The target is a cupin type-2 domain-containing protein.

Target sequence: MTQPCETLYLREPCGGVPNNALPVLLYRQALPADADDAAVWFEQRFAQHQWPARWRYPVFTYTHFHTNTHEVLGIYAGEAQIQLGGEAGPVVTLRAGDAVLIPAGVGHKQIDASADFMAAGAYPEGLSPDKFLDEPAQLAQTRKNVAQVAKPSRDPLFGTEGGLVTLW

Starting minibinder sequence: MYKFSVKELRKSKFYKKMMKKVEKLYIDYLKNGGSEKEYEKIEKALEEFVEDIKKYYKEKGVDNPEEVVDFILNYLKQ

All structures and binding outcomes described here come from computation, and none from experiment.

## Step 1: Arg10Met

Replacing Arg10, in the binder's first helix, with methionine is predicted to be damaging. The arginine lies against target Pro58 and donates hydrogen bonds to the backbone of Ala115 and Phe117 in a target loop. Methionine keeps the Pro58 contact and reaches target Met118, but its side chain has no donor for backbone carbonyls. That loss probably outweighs both the added nonpolar contact and a new hydrogen bond from binder Tyr75 to target Tyr62. The starting design remains the incumbent, the best design so far.

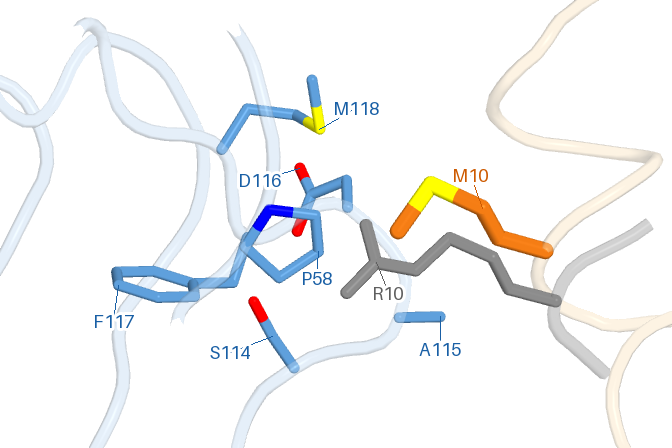
Arg10Met near target Pro58, Ala115, Phe117 and Met118, with the old side chain in gray, the new one in orange and target residues in blue. The close-ups each come from a single predicted structure, whose polar contacts are dashed; the discussion ignores those that don't recur across predictions.

## Step 2: Leu30Phe

With Leu30Phe, in the second helix, predicted binding is reduced. Leucine rests against target Lys131 and Leu133, and phenylalanine extends this contact to Phe132. The Tyr75 hydrogen bond to target Tyr62 appears again, but binder Ile27 leaves Tyr62, binder Lys31 leaves target Leu133, and the backbone of binder Gln78 loses its hydrogen bond to Lys131. The bulkier ring may gain its own contact by displacing its neighbors, and leucine is retained.

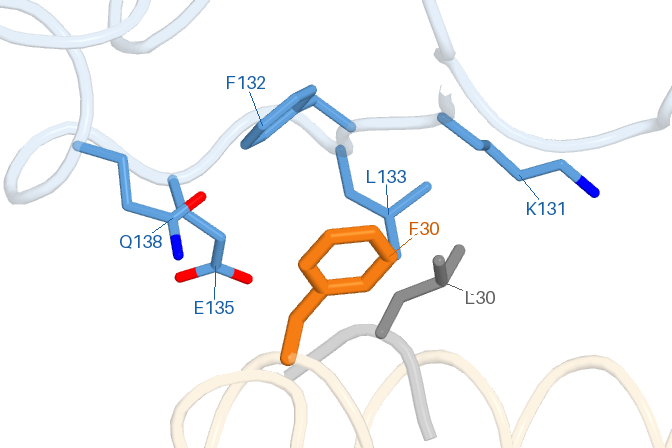
Leu30Phe beside target Lys131, Phe132 and Leu133.

## Step 3: Met19Val

The Met19Val variant, also altered in the second helix, is predicted to bind worse than the incumbent. Methionine only grazes target Tyr57, and valine makes no consistent contact with the target. Binder Ile27, Lys31 and Gln78 lose the same interactions as in the previous step. A short, β-branched residue is less suited to a helix than methionine, so the replacement may disturb how this helix sits on the target. It is not kept.

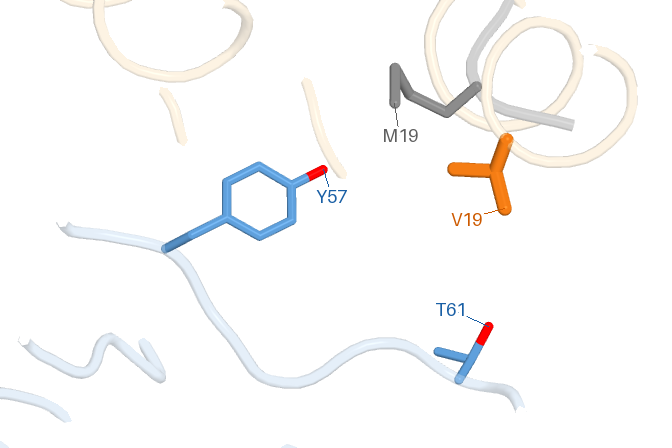
Met19Val with target Tyr57 and Thr61.

## Step 4: Ile42Val

Ile42Val, in the third helix, is computed to be favorable. Neither residue has a lasting contact with the target, yet hydrogen bonds form elsewhere, from binder Glu23 to target Thr61 and from binder Tyr75 to target Tyr62. Removing a methyl group may let the binder's helices settle slightly differently. The Tyr75 bond also appeared in less favorable variants, so it is unlikely to explain the gain by itself. The Val42 design becomes the incumbent.

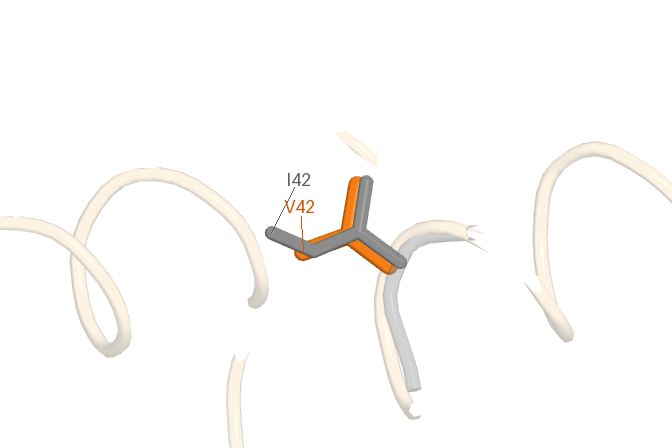
Ile42Val, with no target residue close enough to be drawn.

## Step 5: Arg10Gln

Introducing Arg10Gln into the new incumbent is computed to be unfavorable. Glutamine still hydrogen-bonds to the backbone of target Phe117 but no longer to that of Ala115, and binder Lys7 also loses its contact with Ala115. Taken with the methionine result, this suggests that polarity alone is insufficient, and that the loop is best served by arginine's reach and its broad, charged donor group. Arg10 stays.

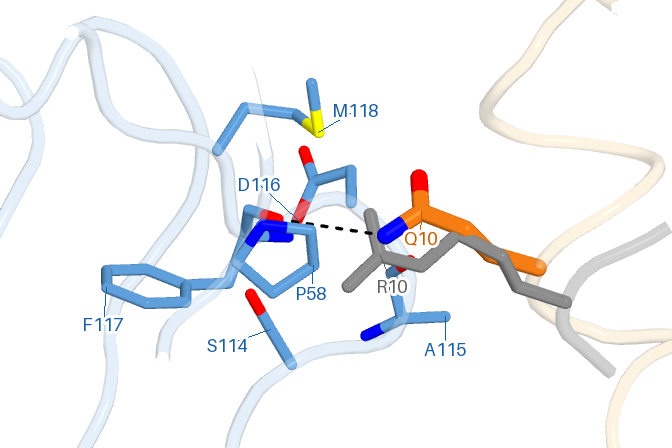
Arg10Gln beside the target segment from Ser114 to Met118.

## Step 6: Phe71Trp

Phe71Trp, in the fourth helix, is predicted to be damaging. Phenylalanine sits on a largely nonpolar patch formed by target Tyr57, Pro58 and Met118. Tryptophan keeps Tyr57 and Met118 but loses Pro58, so the larger ring system appears to fit the patch less well. The incumbent is unchanged.

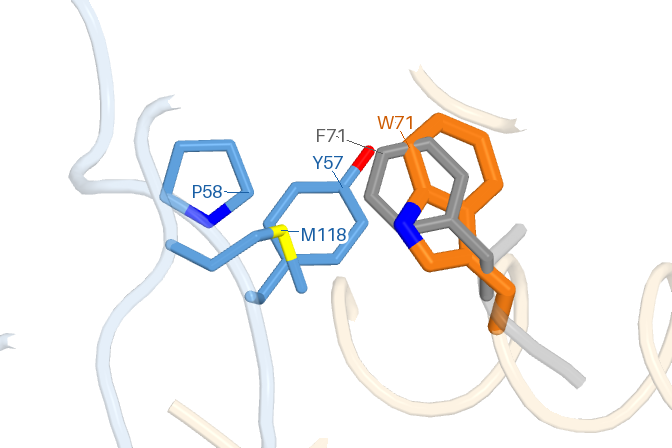
Phe71Trp against target Tyr57, Pro58 and Met118.

## Step 7: Asn74Arg

Predicted binding is improved by Asn74Arg, further along the fourth helix. Like asparagine, arginine hydrogen-bonds to the backbone of target Arg56 and lies against Arg56 and Tyr57. Meanwhile, binder Tyr15 loses its hydrogen bond to Tyr57, and binder Lys77 loses both its backbone hydrogen bond to target Arg54 and its close fit against target Trp55. These changes do not account for the gain, although the longer side chain may cover the target strand more effectively. The replacement joins Val42 in the incumbent.

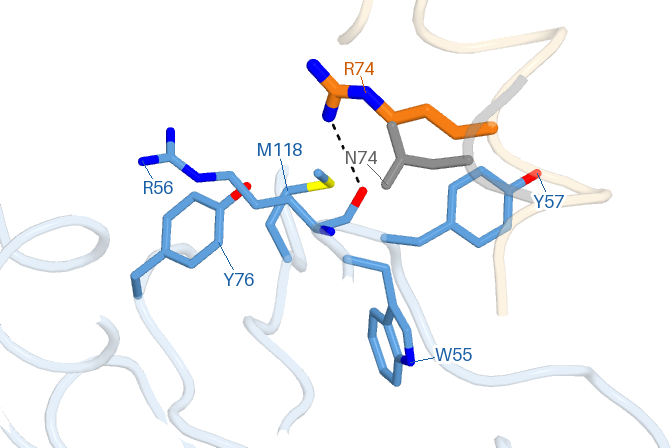
Asn74Arg alongside target Trp55, Arg56 and Tyr57.

## Step 8: Lys77Leu

A binder carrying Lys77Leu, near the end of the fourth helix, is predicted to bind worse. By this stage the lysine merely brushes target Trp55, and leucine makes only glancing contact with Arg54 and Trp55. The contacts offer no clear explanation, though a hydrophobic side chain may have little to bury at this edge. Lysine is retained.

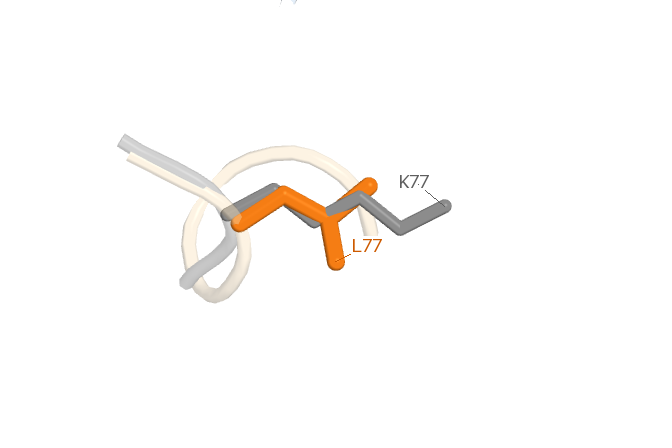
Lys77Leu, shown without target residues because none is near enough.

## Step 9: Glu51Lys

The charge reversal Glu51Lys, in the third helix, is predicted to be tolerated. Neither side chain engages the target consistently, which fits the essentially unchanged outcome. With no evident gain, the incumbent keeps Glu51.

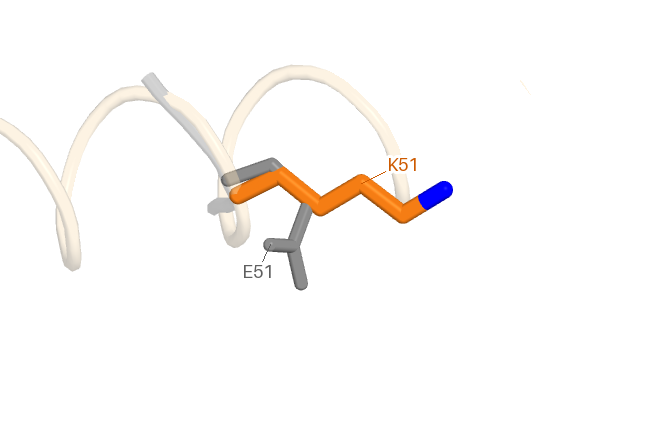
Glu51Lys, with no target residue within drawing range.

## Step 10: Arg10Met

Arg10Met, now made in the presence of Val42 and Arg74, is computed to be strongly unfavorable. Arginine's hydrogen bonds to the backbone of target Ala115 and Phe117 disappear, along with its packing against Ala115, leaving methionine touching only Pro58. Binder Phe71 also loses Pro58. Binder Tyr15 and Lys77 recover their hydrogen bonds to target Tyr57 and Arg54, but this does not compensate. The result strengthens the inference that Arg10 anchors the first helix to the target loop, and the arginine stays.

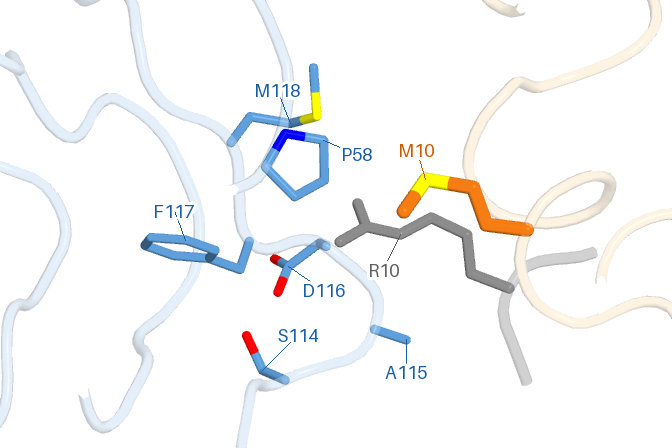
Arg10Met near target Pro58, Ala115 and Phe117.

## Step 11: Leu76Pro

Leu76Pro, in the fourth helix, is predicted to be severely damaging. Leucine has no regular contact with the target, and the proline variant cannot be placed on the target with confidence, so its contacts cannot be interpreted. Proline lacks the amide hydrogen needed for helical hydrogen bonding, and it plausibly distorts the segment that presents binder Arg74, Tyr75 and Gln78. The variant is discarded.

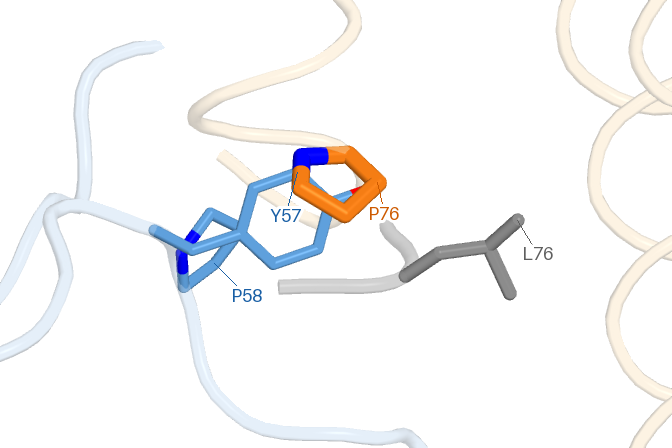
Leu76Pro, with the variant superimposed on the earlier design's pose near target Tyr57 and Pro58.

## Step 12: Arg74Gln

Predicted binding is reduced when Arg74Gln is introduced. Glutamine preserves the hydrogen bond to the backbone of target Arg56 and the packing against Arg56 and Tyr57. Binder Tyr15 and Lys77 regain their hydrogen bonds to target Tyr57 and Arg54, while binder Glu23 loses its bond to target Thr61. Asparagine and glutamine both reach the same partners as arginine yet fare worse, which points tentatively to arginine's length or charge as the useful feature. Arg74 is kept.

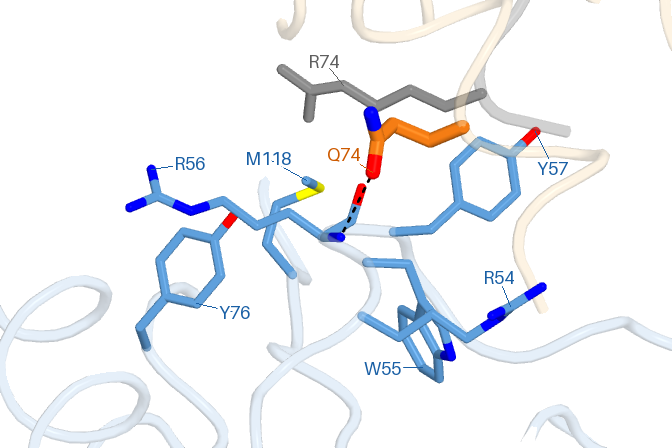
Arg74Gln beside target Arg54, Trp55, Arg56 and Tyr57.

## Step 13: Phe71His

Phe71His is computed to be unfavorable. Histidine, like tryptophan before it, contacts target Tyr57 and Met118 but misses Pro58. In addition, binder Arg74 loses its hydrogen bond to the backbone of target Arg56 and lies close to that residue's positive charge. Since a larger ring and a smaller, more polar one both fall short, the patch seems to suit the shape and nonpolar character of phenylalanine, which remains in place.

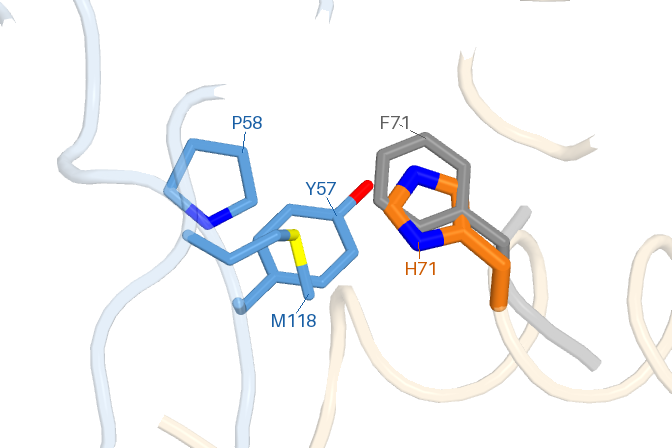
Phe71His against target Tyr57, Pro58 and Met118.

## Step 14: Gln78Trp

With Gln78Trp at its C-terminus, the binder is predicted to bind far worse. Glutamine nestles against target Trp55, Tyr57 and Phe60, while its backbone hydrogen-bonds to target Lys131. No reliable binding arrangement emerges for the tryptophan variant. Although the surroundings are aromatic, there may simply be too little room for an indole ring. The incumbent keeps Gln78.

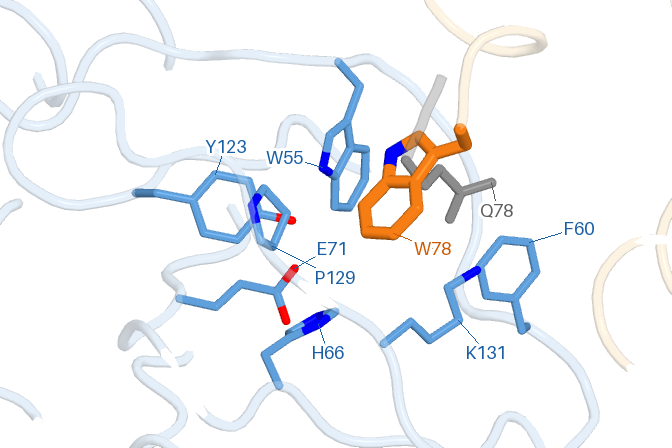
Gln78Trp among target Trp55, Phe60, Pro129 and Lys131.

## Step 15: Asp28Lys

Asp28Lys, in the second helix, leaves predicted binding essentially unchanged. Although the position adjoins the interface residue Ile27 in the binder, neither aspartate nor lysine makes sustained contact with the target. Its charge appears to matter little, and the replacement is not carried forward.

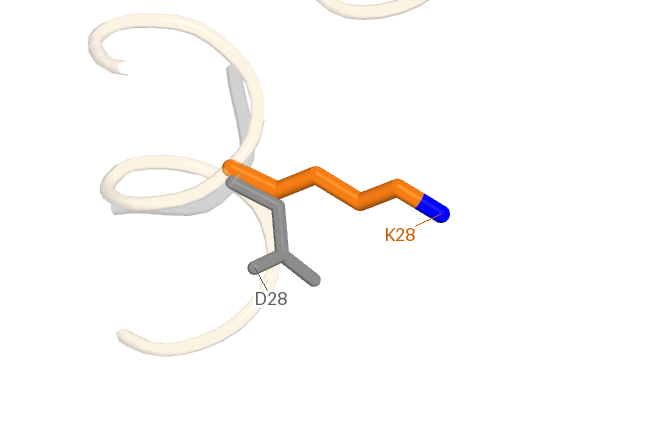
Asp28Lys, with no target residue near enough to be shown.

## The resulting design and the target's preferences

The best design overall carries Ile42Val/Asn74Arg. It is predicted to bind far better than the starting design, and its interface is modelled with confidence.

Final sequence: MYKFSVKELRKSKFYKKMMKKVEKLYIDYLKNGGSEKEYEKVEKALEEFVEDIKKYYKEKGVDNPEEVVDFILRYLKQ

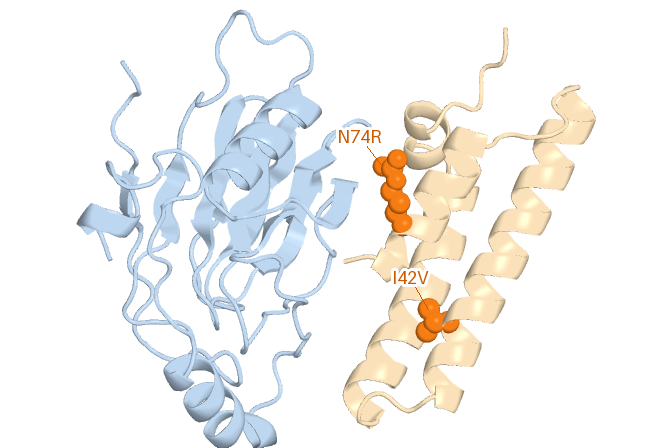
The whole final complex, with the target in pale blue, the binder in pale orange and the side chains introduced by Ile42Val/Asn74Arg as orange spheres.

The predictions favor a binder that pairs hydrogen bonds to the target's backbone with closely fitted nonpolar contacts. Arginine is preferred at binder position 10, where it binds the backbone of target Ala115 and Phe117, and at position 74, where it lies along target Arg56 and Tyr57. Position 71 favors phenylalanine on target Tyr57, Pro58 and Met118. Position 30 favors leucine over phenylalanine against target Lys131 and Leu133, and position 78 favors glutamine over tryptophan among target Trp55, Tyr57 and Phe60.

Other binder residues complete the modelled interface, although none was varied. Lys7 and Lys11 flank target Ala115, Glu23 hydrogen-bonds to target Thr61, and Tyr26, Ile27, Lys31 and Tyr75 together cover target Tyr57, Phe60, Tyr62, Lys131 and Leu133. At the margins and away from the interface, the predictions favor Met19, Val42 and Lys77, and they tolerate charge reversal at positions 28 and 51. They weigh against replacing either interface arginine with the neutral residues tried, enlarging the side chains at positions 30, 71 and 78, putting histidine at position 71, and interrupting the fourth helix with proline.